# Nanobody substitutions against a Chloroflexota DUF59 domain-containing protein

Target, a DUF59 domain-containing protein from Chloroflexota: MDRDQLQKDVIKRLQSVIDPETGVDIVRMRLIQDITIDDEGNICYVFKPSSPLCPIAVPLALSIMRAISEVPGIMRQKIEVKEYSQAEALTELLQNLFKI

Starting nanobody, numbered sequentially along the chain: QVQLQESGGGLVQAGGSLRLSCAVSGSSFSIYTMDWYRQAPGKQRELVASLFEDGTTNYADSVKGRFTITRDNAKNTVYLQMNSLKPEDTAVYYCHADAFKVRGKIEFYDYWGQGTQVTVSS

The two are predicted to dock like this:
């Protein structure tokens, strides 16, 4: 596996996820942080909505997870939600949906 | 560090053309997007054009069809070709880079040039 290329592919795919309220991609908005990718294609990352009460946090998180799942070479993902009023509940929900 | 140096600004008459250059230098970061922003007096800085690592581009509606962002990898330089210039294009133009480096985690960085003045007379 070319880990450098996988890192670029992940960033590129995440740039396709657009916040519908701003029209700006979530990477430029820094909504995704602490990305780690190991040699087996396991990715871990933090989703930080633009505000603690972001009304689109759930659908945006799902779009992010789908985008990452579509990157060739990613085998499993673990999302953690932070700085959101329902962070713990949403983290648990999302991790149960994608048991990778 | 990434360093960005703009050039090519100046005074031009409405309807004219100008090409801005952004020379990119520095070490060991992966640049994944190059941008041009502009800031007119008394206004907030606004995104004008983006060039993504895969070669795709995006433009503000106000400049679509008139401005073109391109890259010369051999010269490590990004260009903004500005045609059909209007007085409302008057601004300081900034080159910007979105970059990352990996140190256990992917870390994101913003780099800015010093700006170059473009003045379009009517």
């Amino acid at each position: 596996m070319d880990r450098d290329q996988l890192q670029k592919d992940v960033i590129k795919r995440l740039q396709s996820v657009i916040d519908p309220e701003t029209g700006v991609d979530i990477v430029r908005m820094r909504l995704i942080q602490d990305i780690t990718i190991d040699d087996e294609g396991n990715i871990c990352y933090v989703f930080k909505p633009s505000s603690p009460l972001c009304p689109i946090a759930v659908p945006l998180a799902l779009s992010i997870m789908r985008a990452i799942s579509e990157v060739p070479g990613i085998m499993r993902q673990k999302i953690e939600v932070k700085e959101y009023s329902q962070a713990e509940a949403l983290t648990e929900l999302l991790q149960n949906l994608f048991k990778i | 560090q990434v360093q960005l140096q703009e050039s090519g600004g100046g005074l031009v008459q409405a309807g004219g053309s100008l090409r801005l250059s952004c020379a990119v230098s520095g070490s060991s970061f992966s640049i994944y997007t190059m941008d041009w922003y502009r800031q007119a007096p008394g206004k907030q800085r606004e995104l004008v054009a983006s060039l993504f690592e895969d070669g795709t581009t995006n433009y503000a509606d106000s400049v679509k069809g008139r401005f073109t962002i391109t890259r010369d990898n051999a010269k490590n330089t990004v260009y903004l070709q500005m045609n059909s210039l209007k007085p409302e294009d008057t601004a300081v133009y900034y080159c910007h880079a979105d970059a990352f480096k990996v140190r256990g985690k992917i870390e994101f960085y913003d780099y800015w040039g010093q700006g170059t003045q473009v003045t379009v007379s009517s």

All structures and effects here come from comparing computationally predicted interfaces, and none is measured.

## Step 1: F52S/E53Q

Following F52S/E53Q, the binder is predicted to bind far more weakly. In the starting design, CDR2 residue F52 rests against target Q15, while E53 grazes target K8. The variant cannot be placed reliably on the target, perhaps because serine lacks the ring's packing surface. The starting design remains the parent sequence.

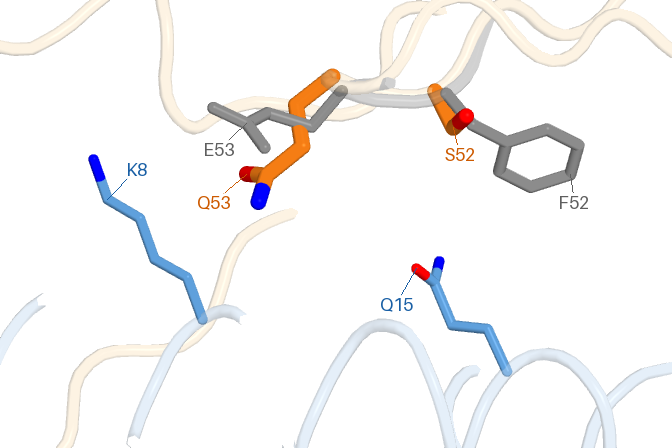
F52S/E53Q overlaid on the parent pose near target K8 and Q15, with old side chains gray, new ones orange and target residues blue. Throughout, dashed lines are the polar contacts of just the one model drawn; the text goes by what most predictions agree on, which may be fewer bonds.

## Step 2: T33N/F52Y

With T33N/F52Y, modelled binding drops sharply. Both binder positions meet target Q15 in the parent sequence, T33 in CDR1 through a hydrogen bond and F52 through packing. Although the substitutions are chemically mild, no dependable complex emerges to show which does the harm. Neither is kept.

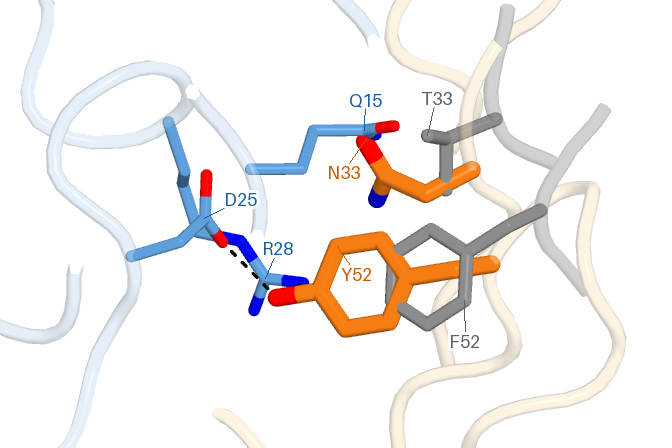
T33N/F52Y with target Q15, D25 and R28.

## Step 3: T33D/F100I

Predicted affinity following T33D/F100I turns out much lower. Aspartate puts a charge where binder T33 hydrogen-bonds to target Q15, and isoleucine replaces a CDR3 ring lying against target I11. Either could spoil the fit to this helix, but the variant's position is uncertain. The parent sequence stands.

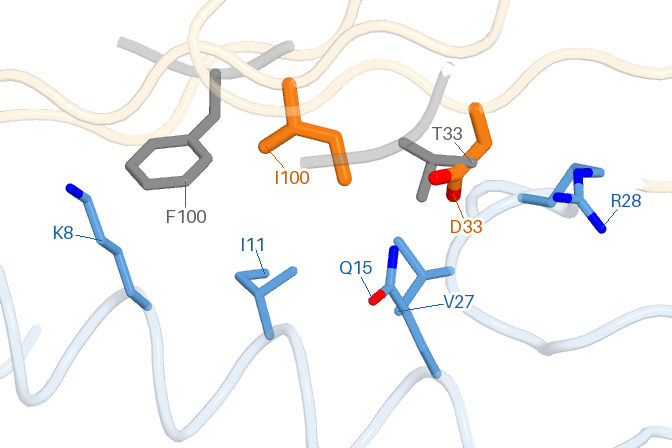
T33D/F100I with target I11, Q15 and R28.

## Step 4: Y32R/D98T

Carrying Y32R/D98T, the binder is expected to bind far less readily, and the pair is dropped. Binder Y32 covers target I11, Q15 and V27, while D98 in CDR3 forms salt bridges with target R28 and R30. Adding an arginine and removing an acid plausibly creates repulsion here, though the variant has no trustworthy pose to confirm it.

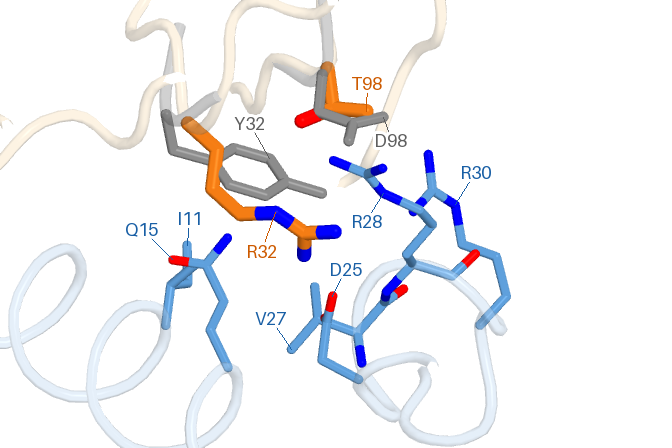
Y32R/D98T overlaid on the parent pose, with target I11, V27, R28 and R30.

## Step 5: E53R/G104N/K105Y/F108L

Following E53R/G104N/K105Y/F108L, computed binding is far weaker. Binder E53 and G104 only brush the target, but K105 pairs with target D34, and binder F108 sits against target I11, V27, R30 and I35. Giving up both the salt bridge and that ring may explain why no clear binding mode appears. The parent sequence is unchanged.

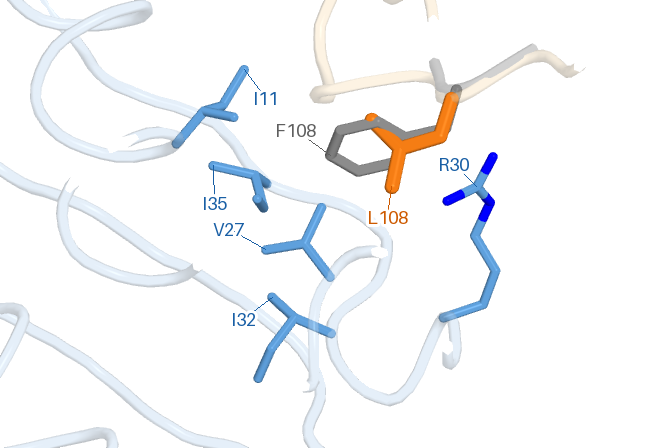
F108L overlaid on the parent pose, with target I11, V27, R30 and I35.

## Step 6: D35E/D110W

With D35E/D110W, predicted binding falls steeply, so neither substitution is retained. Binder D35 and D110 form salt bridges with target R28 and R30, respectively. Glutamate keeps the charge on a longer side chain, while tryptophan trades it for bulk. Both pairings may suffer, but the docking is too uncertain to tell.

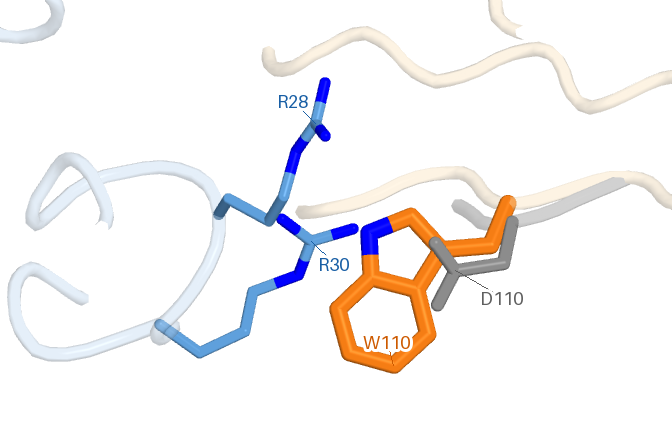
D110W overlaid on the parent pose beside target R28 and R30.

## Step 7: I106R/Y109K

Modelled affinity following I106R/Y109K turns out far lower. In CDR3, I106 lies against target Q7, I11 and I35 and shares a backbone hydrogen bond with that I35, whereas Y109 hardly reaches target R30. Arginine probably suits the largely nonpolar site poorly. The variant lacks a convincing placement and is set aside.

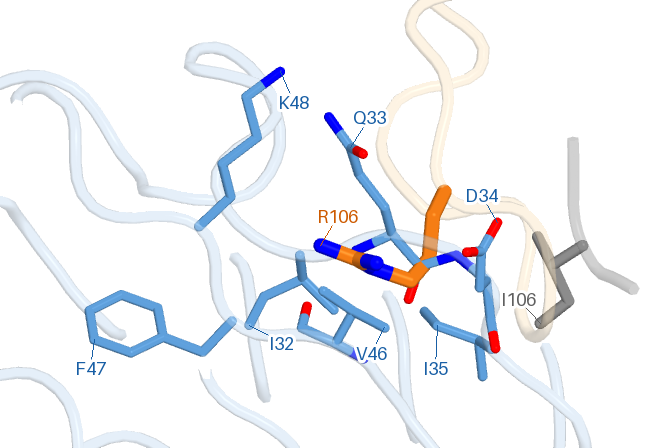
I106R overlaid on the parent pose, with target I32, Q33, D34 and I35.

## Step 8: F100Y/E107T

Carrying F100Y/E107T, the binder is predicted to bind more readily. Binder Y100 keeps the ring contact with target I11, and position 107 makes no lasting target contact before or after. Elsewhere, binder S50 gains a hydrogen bond to target R28. The contacts at the substituted positions do not explain the gain. This variant becomes the parent sequence.

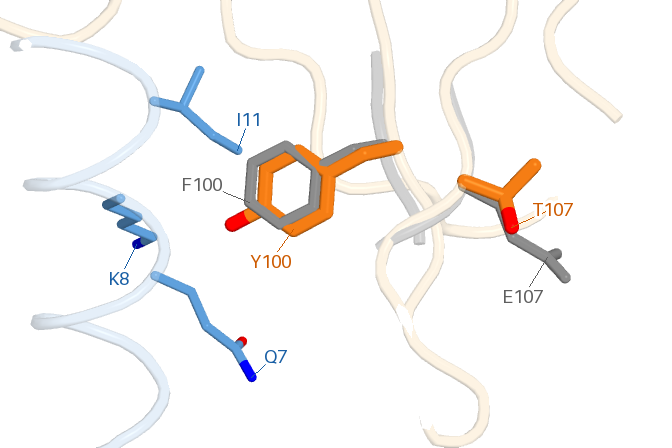
F100Y/E107T with target Q7, K8 and I11.

## Step 9: D35Y/F108I

Following D35Y/F108I, the binder is expected to bind much more weakly. Tyrosine cannot reproduce binder D35's salt bridge to target R28. Isoleucine is hydrophobic like binder F108, but may cover less of target I11, V27, R30 and I35. No reliable complex is predicted, and the parent sequence stays.

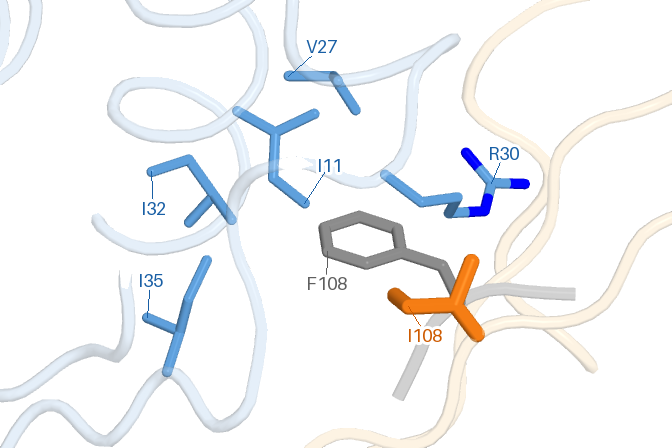
F108I overlaid on the parent pose, with target I11, V27, R30 and I35.

## Step 10: Y32E/F52I/F108V/Y109E

With Y32E/F52I/F108V/Y109E, computed binding drops heavily, and the set is discarded. Every substitution removes a binder ring, including F52 against target Q15, and Y32 and F108 over target I11 and V27. Binder Y32 also hydrogen-bonds to target R30 in this parent sequence. Less packing and a charge beside nonpolar residues could account for the unresolved pose.

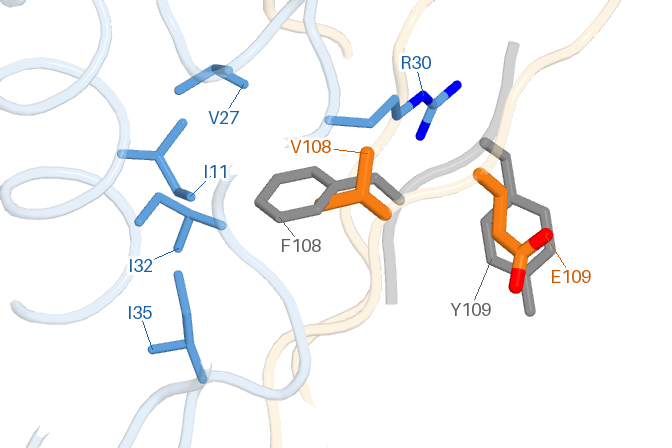
F108V/Y109E with target I11, V27, R30 and I35.

## Step 11: D35W/D98E/Y100V/I106T

Predicted affinity following D35W/D98E/Y100V/I106T comes out much lower. Of the binder acids facing the target arginines, D35 loses its charge and D98 is lengthened. Binder Y100 and I106, both against target I11, shrink. Charge pairing and packing may weaken together, but the variant's orientation is unclear. The parent sequence is retained.

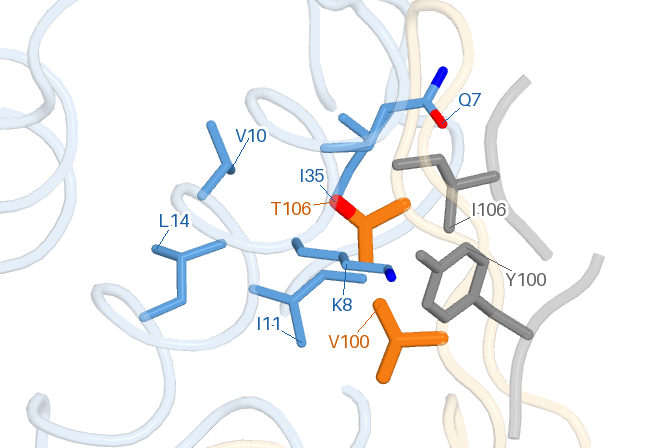
Y100V/I106T overlaid on the parent pose, with target Q7, I11 and I35.

## Step 12: D35G/F52R/D54E/I106E

Carrying D35G/F52R/D54E/I106E, the binder is modelled as binding far less readily. Glycine removes the salt bridge to target R28, arginine replaces the ring on target Q15, and the acid paired with target K12 grows longer. Binder E106 would also bring a probably unfavorable charge toward target I11 and I35. The variant docks unreliably and is not kept.

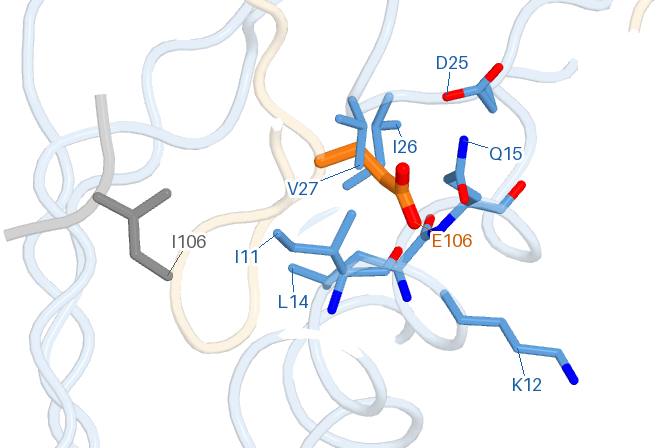
I106E overlaid on the parent pose, with target I11, Q15 and V27.

## Step 13: Y32I/F52H/I106V/F108W

Following Y32I/F52H/I106V/F108W, the binder is predicted to bind more strongly. Binder W108 keeps the packing against target I11, V27, R30 and I35 and adds a hydrogen bond to the backbone of target I32, which a phenylalanine ring cannot donate. Binder H52 swaps packing on target Q15 for a hydrogen bond.

Other contacts recede. The binder's own I32 touches only target I11, and its V106 only target I35, with the backbone bond intact. Binder T33 loses its bond to target Q15, D54 its packing on target K12, and D98 its salt bridge to target R28. The new hydrogen bonds may outweigh these losses, though no substitution is isolated. All four enter the parent sequence.

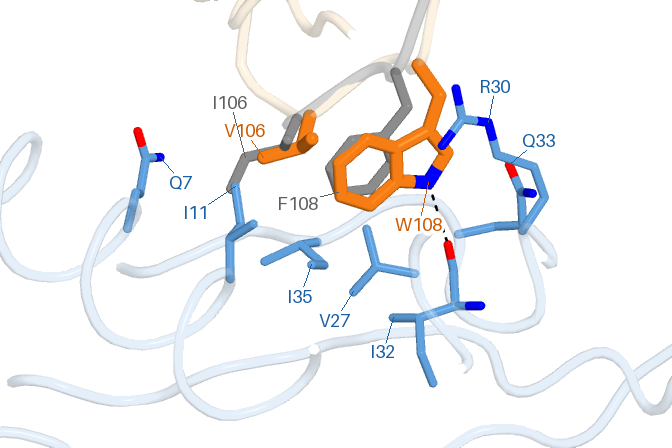
I106V/F108W with target I11, V27, R30, I32 and I35.

## Step 14: Y100F/K105I

With Y100F/K105I, modelled binding drops. Binder F100 still meets target I11. Binder I105 lies against target D34 and T36 but cannot make lysine's salt bridge to that aspartate. The lost charge pair is a likely cause, although the missing tyrosine hydroxyl may contribute. The parent sequence keeps Y100 and K105.

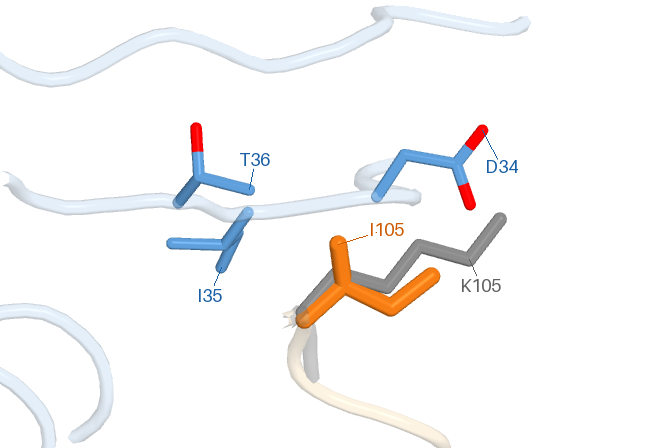
K105I beside target D34, I35 and T36.

## Step 15: T33V/V102S

Computed affinity following T33V/V102S turns out higher, and both substitutions are carried forward. Binder T33, now hydrogen-bonded to target R28, gives way to a valine that only skims target Q15 and R28. In CDR3, S102 replaces packing on target Q7 with a hydrogen bond, plausibly a better match for an amide. Binder D54 regains packing on target K12, and binder V106 on target Q7 and I11, while binder H52 loses its bond to target Q15. The benefit may therefore be spread across the interface.

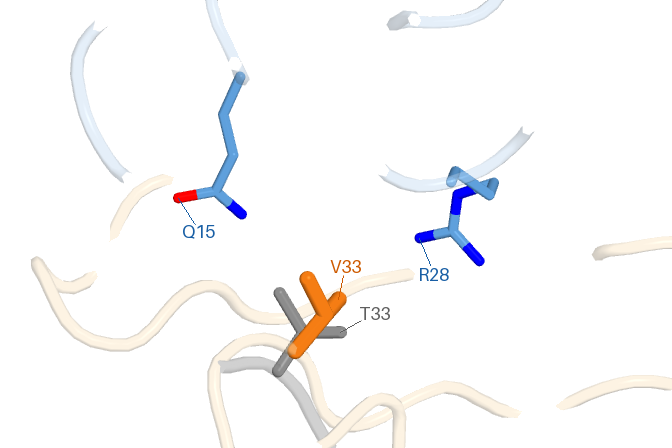
T33V with target Q15 and R28.

## Step 16: S30K/V33F/Y100F/W108A

Carrying S30K/V33F/Y100F/W108A, the binder is expected to bind much less readily. Binder S30 has no persistent contact, V33 is marginal, and position 100 stays aromatic. Alanine, however, strips away the indole covering target I11, V27, R30 and I35. That is the leading suspect, but no credible pose is available to check. The parent sequence stands.

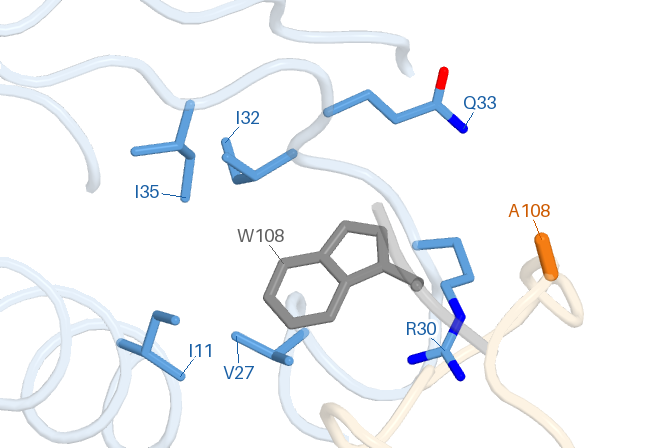
W108A overlaid on the parent pose, with target I11, V27, R30, I32 and I35.

## Step 17: D35Q/D98F/Y100R/S102H

Following D35Q/D98F/Y100R/S102H, predicted binding is far weaker, and the set is dropped. The binder loses acids paired with target R28 and R30, the ring of Y100 on target I11, and the serine bonded to target Q7. A more positive surface probably suits this basic site poorly, though the complex is too uncertain to interpret.

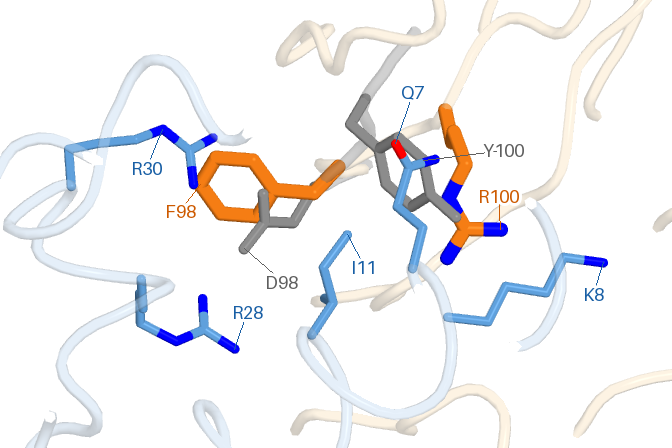
D98F/Y100R overlaid on the parent pose, with target K8, I11, R28 and R30.

## Step 18: D54S/D110E

With D54S/D110E, modelled binding falls sharply. Binder S54 lets go of target K12, and binder E110 scarcely contacts target R30, so both salt bridges disappear. Binder Y37 and S50 also lose hydrogen bonds to target R28, as does the binder's Y109 backbone to target R30. Binder D98 regains its bridge to target R28 and binder K105 reaches target T36, apparently without compensating. The parent sequence is unchanged.

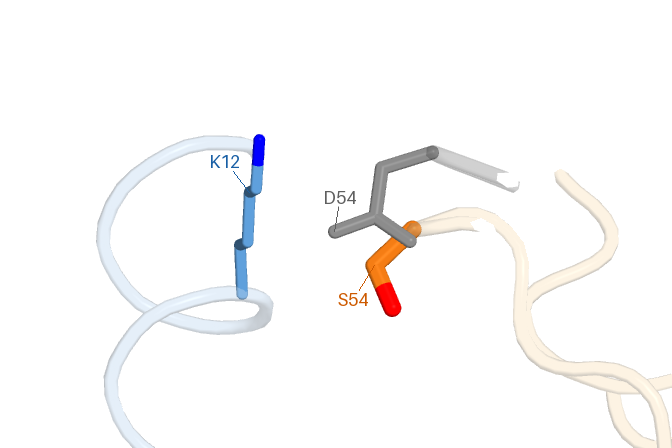
D54S beside target K12.

## The resulting design

The best design carries Y32I/T33V/F52H/F100Y/V102S/I106V/E107T/F108W, from steps 8, 13 and 15. It has a confidently modelled interface and is predicted to bind far better than the starting nanobody.

Final sequence: QVQLQESGGGLVQAGGSLRLSCAVSGSSFSIIVMDWYRQAPGKQRELVASLHEDGTTNYADSVKGRFTITRDNAKNTVYLQMNSLKPEDTAVYYCHADAYKSRGKVTWYDYWGQGTQVTVSS

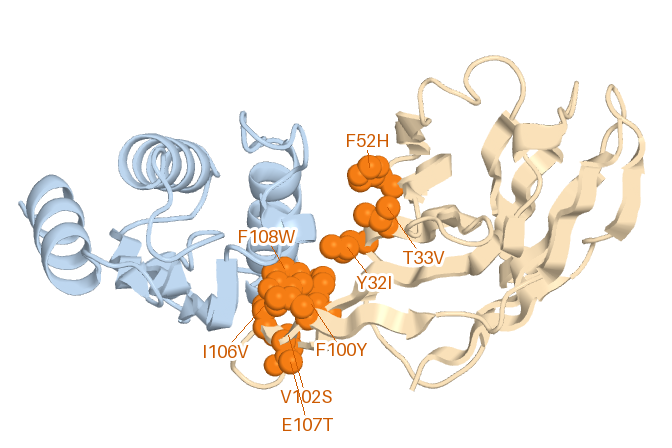
The whole final complex, with the target pale blue, the binder pale orange and side chains that differ from the start as orange spheres.

## What this target wants from a binder

The predictions favor hydrophobic cover over target I11, V27 and I35. On the binder, that means a large aromatic at 108, where tryptophan also bonds to the target backbone, an aromatic at 100, and isoleucine or tyrosine at 32. Valine or isoleucine suits binder position 106, whose backbone pairs with the target strand at I35.

Around this patch, they favor complementary charges: binder D35 against target R28, binder D98 and D110 against target R30, binder D54 against target K12, and binder K105 against target D34. Hydroxyls add hydrogen bonds, from binder Y37 and S50 to target R28 and from binder S102 to target Q7.

The predictions disfavor variants that shrink binder position 108, put a charge at 32, 100 or 106, or remove the paired charges. Even aspartate-to-glutamate swaps appear only in variants that fare much worse. Because every step changes several residues, these preferences are inferred from combinations.